Nanobody variants against elongation factor Ts

The binder covers a patch of elongation factor Ts from Candidatus Beckwithbacteria where the end of a helix lies between strand residues and a long loop. The helix and strands offer mostly nonpolar side chains, while the loop mixes charged and hydrophobic residues with accessible backbone.

Target sequence: MVKPISLKQIKRLREATGVGIMEAKKALAESGGKETKAKELLKQWGIAKLAGREDKATDEGQVFAYVHHDGRLGSLVKLTCETDFVARSAEFRVLGKELALQAAAMEPKNPAALLKQTYVREPDKTVAELISATAVKVKEKITVAEIIRLAV

Starting nanobody (VHH): EVQLVESGGGLVQPGGSLRLSCAASGFTDIRKYLIHWVRRAPGKGEELVARLNPKFGFTYYADSVKGRFTISADISKNTAYLQMNSLRVEDTAVYYCARIRPSEAPLLIRDPGAHWGQGTLVTVSS

Numbering runs sequentially along each chain and follows no antibody scheme. All structures and binding outcomes here are computational estimates, and none has been measured. Each round makes one or two swaps in the current lead, initially the starting nanobody, and is judged against it.

In round 1, modeling suggests that F56Q/P106Q costs the binder much of its affinity. Phe56 in CDR2 nestles among target Tyr66, His68, Leu73, Leu101, Ala104 and Ala105, whereas Pro106 in CDR3 only grazes target Thr118. The variant cannot be placed reliably. Putting a polar amide in that largely nonpolar pocket is a plausible cause, though the swaps are not separated.

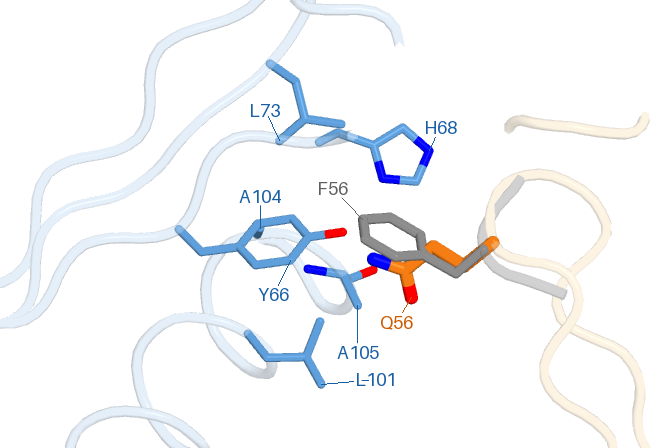
F56Q is overlaid on the earlier pose, with the old side chain gray, the new one orange, and target Tyr66, His68, Leu73, Leu101, Ala104 and Ala105 blue. Only one of the repeated predictions is pictured each time, with dashes for its possible hydrogen bonds; some don't hold up in repeat predictions, and the text doesn't count them.

Round 2, R51L, brings a decline in predicted affinity. Arg51 in CDR2 hydrogen-bonds to target Thr118 and rests against Pro123 in the same loop. Leucine is shorter and has no side-chain donor, which may explain why no dependable binding mode emerges.

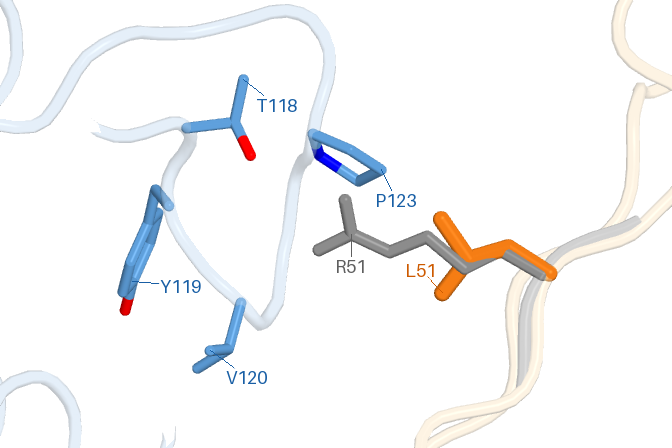
R51L is overlaid on the earlier pose beside target Thr118, Tyr119, Val120 and Pro123.

In round 3, the R51W/A105L variant is predicted to recognize the target far more poorly. Its placement is uncertain. Tryptophan replaces the binder's flexible, hydrogen-bonding arginine with a rigid ring, and leucine adds bulk where CDR3 Ala105 just brushes target Met106. Either could contribute.

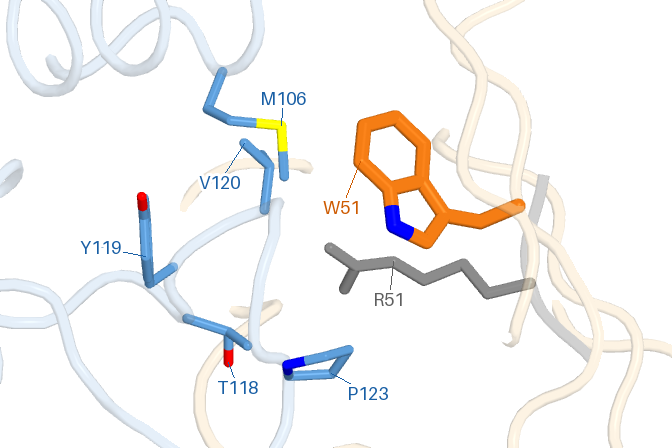
R51W is shown with target Met106, Thr118, Tyr119, Val120 and Pro123.

For round 4, our calculations indicate that N53M/F56Y strongly disfavors complex formation. In CDR2, Asn53 makes only glancing contact with target Ala105, while Phe56 occupies the nonpolar pocket. Both replacements are larger and might crowd the interface, but the variant has no trustworthy pose in which to check this.

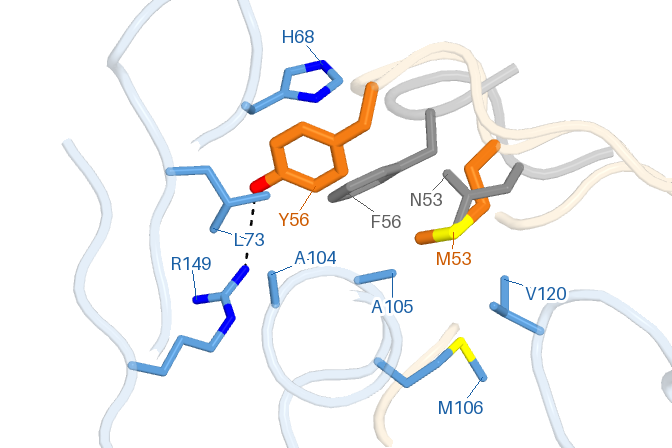
N53M/F56Y is shown near target His68, Leu73, Ala104, Ala105, Met106 and Val120.

The N53H variant of round 5 is expected to bind more strongly than the current lead, and replaces it. Where asparagine hardly reaches target Ala105, binder His53 lies against that residue and hydrogen-bonds to its backbone. The imidazole probably suits this helix end because it combines a flat packing surface with polar nitrogens.

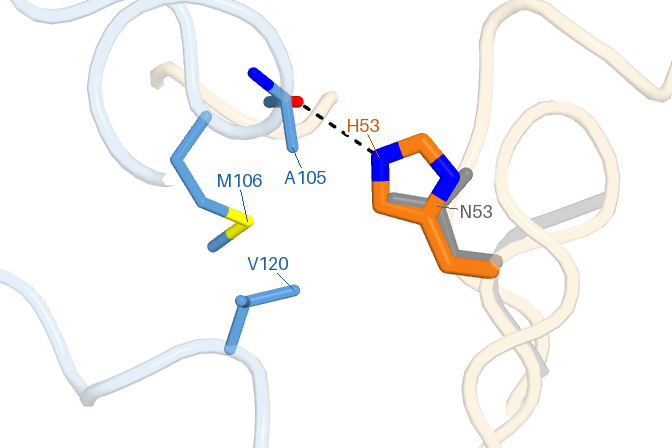
N53H is shown with target Ala105, Met106 and Val120.

In round 6, modeling suggests a large loss of affinity upon L34F. Both leucine and phenylalanine at this CDR1 position contact target Met106, but the variant loses the hydrogen bond from binder Arg51 to target Thr118. The larger ring may disturb how the neighboring target loop is seated.

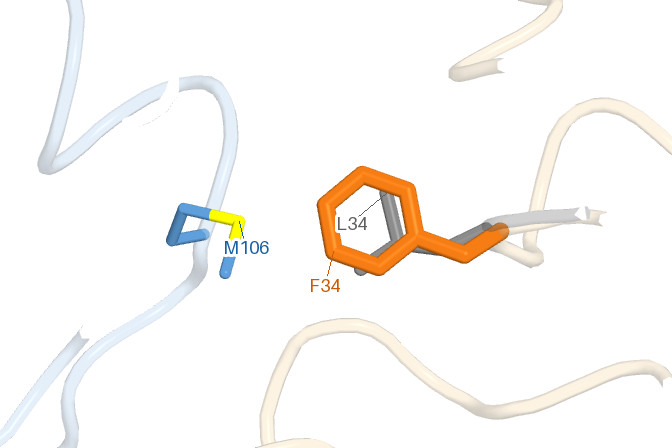
L34F is shown beside target Met106.

Round 7, F58I, improves predicted affinity and is carried forward. Ile58 in CDR2 touches target Leu101, Val120 and Arg121, as phenylalanine does. The gains lie elsewhere: framework Leu48 meets target Pro123, binder Arg51 bonds to the backbone of target Tyr119, and binder Lys55 recovers a backbone hydrogen bond with target His68. A smaller hydrophobic side chain may let the surrounding surfaces settle closer.

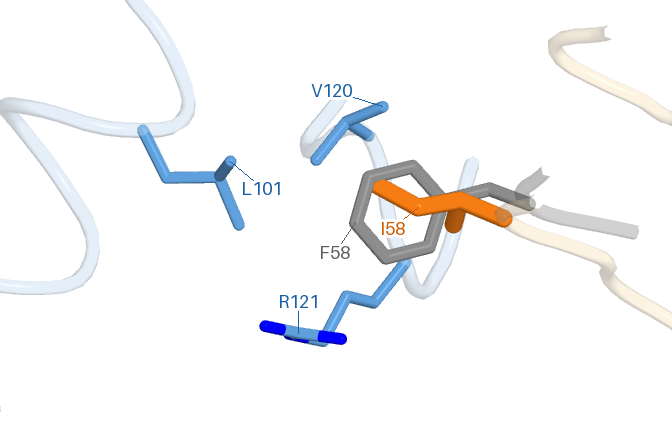
F58I is shown with target Leu101, Val120 and Arg121.

In round 8, with F56Y alone, predicted recognition of the target is much poorer. Tyrosine adds only a hydroxyl to binder Phe56, yet the model finds no convincing pose. The pocket apparently lacks either the room or a polar partner for that group. This swap could also be enough to explain round 4.

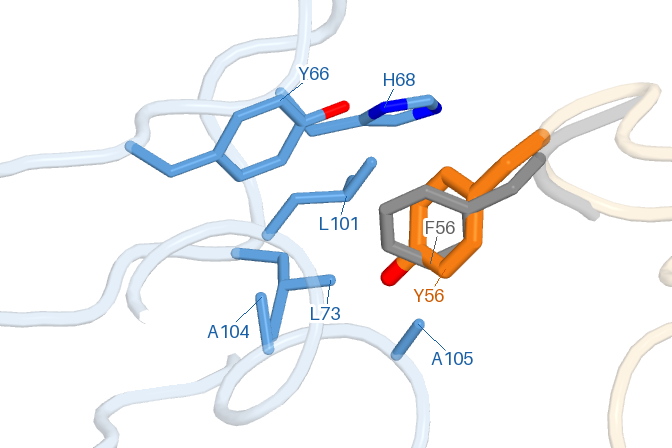
F56Y is shown among target Tyr66, His68, Leu73, Leu101, Ala104 and Ala105.

For round 9, our calculations indicate that P102V/P106T favors complex formation, so both CDR3 swaps join the current lead. Val102 keeps proline's contact with target Met106 and adds Glu107, while binder Thr106 skims target Lys116 and Thr118. Binder Lys32 gains a salt bridge to target Glu107, His53 reaches target Val120, and Ser103 regains its backbone pairing with target Met106. The binder gives up the Lys55 bond to target His68 and the Ile58 contact with target Leu101. Removing two prolines may free CDR3 to fit better, but neither swap can be credited alone.

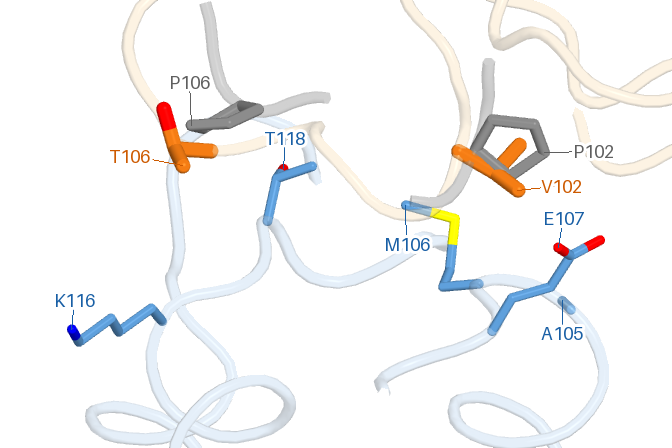
P102V/P106T is shown with target Ala105, Met106, Glu107, Lys116 and Thr118.

The R51F variant of round 10 is expected to bind far more weakly. In the current lead, Arg51 hydrogen-bonds to target Thr118 and to the backbone of target Tyr119 and Val120. A phenyl ring can supply none of these bonds, a likely reason the variant has no well-defined placement.

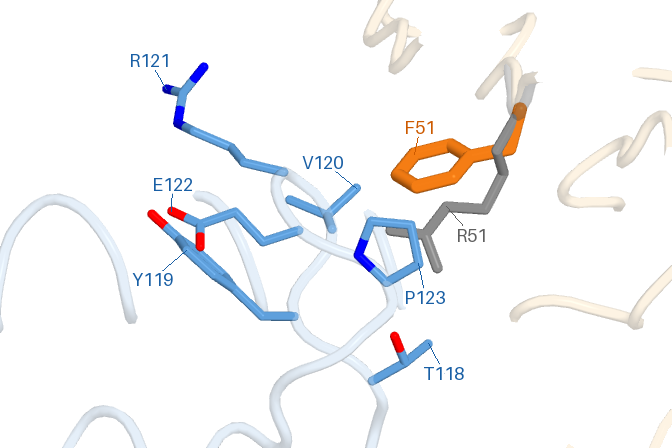
R51F is overlaid on the earlier pose along the target loop from Thr118 to Pro123.

In round 11, modeling suggests that the binder retains its affinity upon T106S/L107Y, and the current lead stays. Binder Ser106 remains at the fringe of the interface. Tyr107 in CDR3 lies along target Asp124, Lys125 and Thr126, as leucine does, and adds a hydrogen bond to the Asp124 backbone. That bond may do little more than replace one to water.

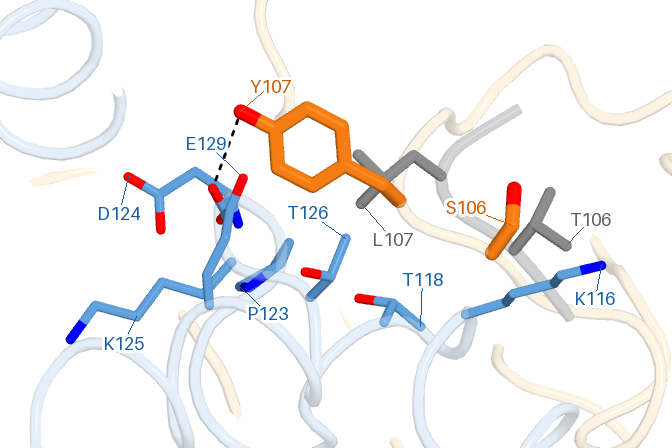
T106S/L107Y is shown near target Lys116, Thr118, Asp124, Lys125 and Thr126.

Round 12, L34Y, brings a steep decline in predicted affinity. Binder Tyr34 keeps contact with target Met106 and reaches target Val120, while binder His53 loses its own contact with that valine. Together with L34F, this suggests that an aromatic ring here interferes with its neighbors.

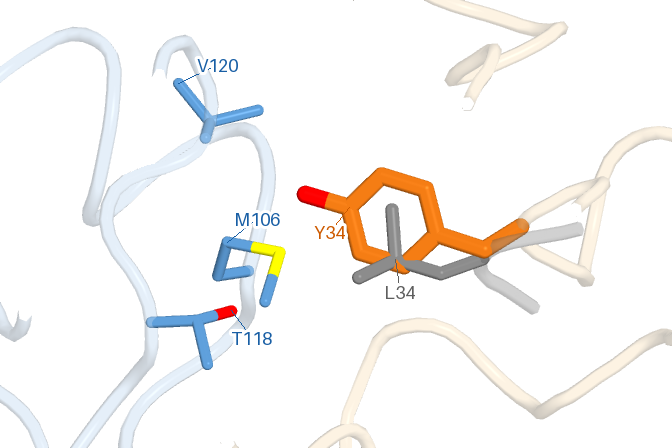
L34Y is shown with target Met106, Thr118 and Val120.

In round 13, the R31L/L107P variant leaves predicted recognition intact, and is not adopted. Neither residue at CDR1 position 31 engages the target consistently. Binder Pro107 keeps target Asp124 and Thr126 and trades Lys125 for Thr118. The backbone bond between binder Ser103 and target Met106 disappears without an evident net cost.

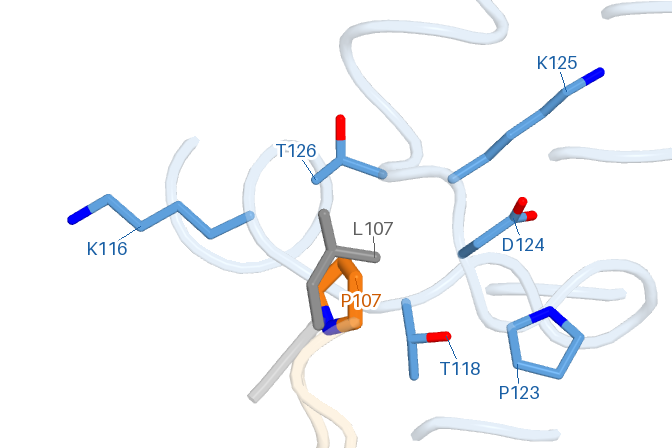
L107P is shown near target Thr118, Asp124, Lys125 and Thr126.

For round 14, our calculations indicate that L107Y alone is neutral toward complex formation, leaving the current lead in place. Here tyrosine rests only on target Thr126, without leucine's contacts to target Asp124 and Lys125. Exact packing along this stretch seems to matter little.

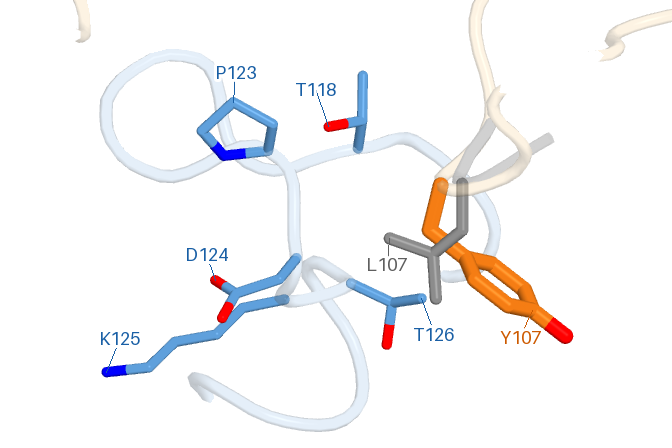
L107Y is shown with target Thr118 and Pro123 through Thr126.

The R51N/L107Y variant of round 15 is expected to bind much more weakly. Binder Asn51 makes no lasting target contact, and Tyr107 only brushes target Thr118 and Thr126. The binder shifts, losing its Lys32 salt bridge and Ser103 backbone bond. Since L107Y alone is neutral, R51N is the likely cause: asparagine is polar but presumably too short to reach the loop.

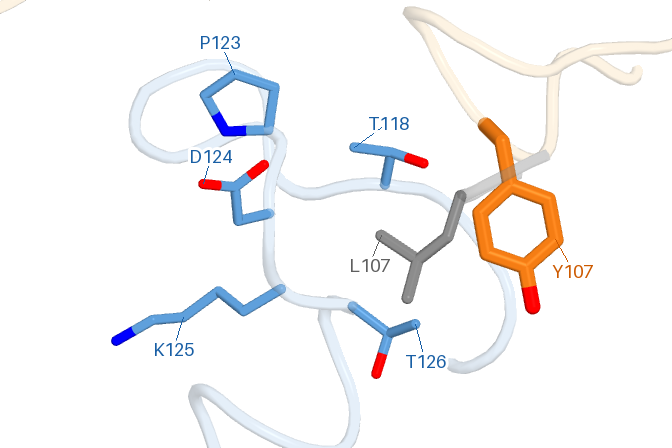
L107Y in the R51N/L107Y variant is shown with target Thr118 and Pro123 through Thr126.

In round 16, modeling suggests that affinity is about the same upon K32N, and the swap is not kept. Asn32 in CDR1 forfeits lysine's salt bridge to target Glu107 and finds no steady partner. Water competes for charged groups, which may be why this bridge adds little.

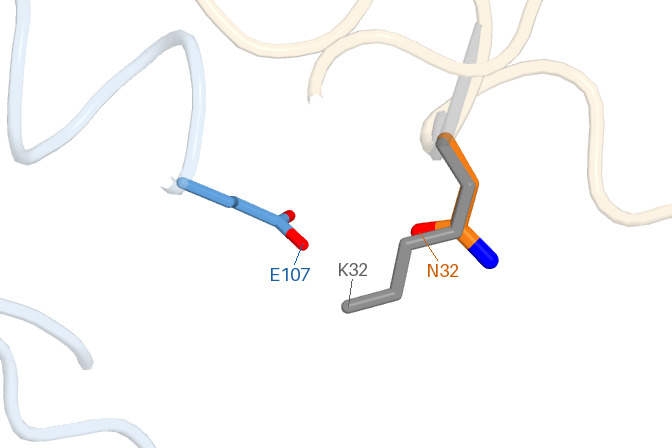
K32N is shown beside target Glu107.

The best design overall is the round 9 variant, carrying N53H/F58I/P102V/P106T. Its predicted binding is far better than that of the start, and its interface is modeled with confidence.

Final sequence: EVQLVESGGGLVQPGGSLRLSCAASGFTDIRKYLIHWVRRAPGKGEELVARLHPKFGITYYADSVKGRFTISADISKNTAYLQMNSLRVEDTAVYYCARIRVSEATLLIRDPGAHWGQGTLVTVSS

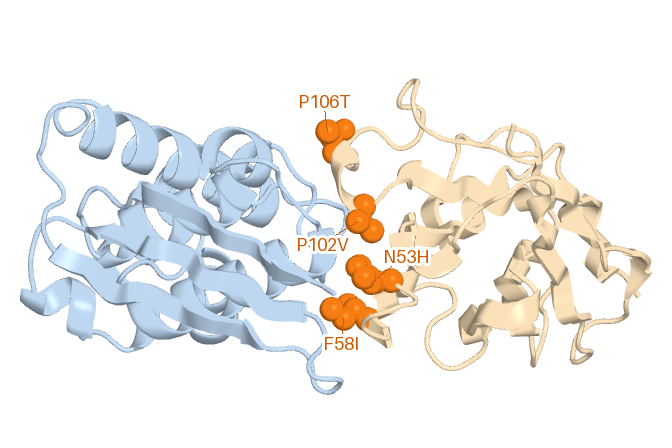
The whole complex shows the target in pale blue and the binder in pale orange, with the N53H/F58I/P102V/P106T side chains as orange spheres.

The predictions favor a binder anchored through CDR2, with Phe56 in the nonpolar pocket between the target's strands and helix, and Arg51 donating hydrogen bonds to the target loop from Thr118 to Val120. Around these anchors, they prefer histidine at 53 against target Ala105, and aliphatic side chains at 34 and 58, against target Met106 and Val120 respectively. In CDR3, Val102 and Thr106 together are preferred to prolines. Binder positions 31, 32 and 107 appear tolerant of the swaps tried. The changes to avoid are replacing Arg51, adding polarity at 56, even a single hydroxyl, and placing an aromatic ring at 34.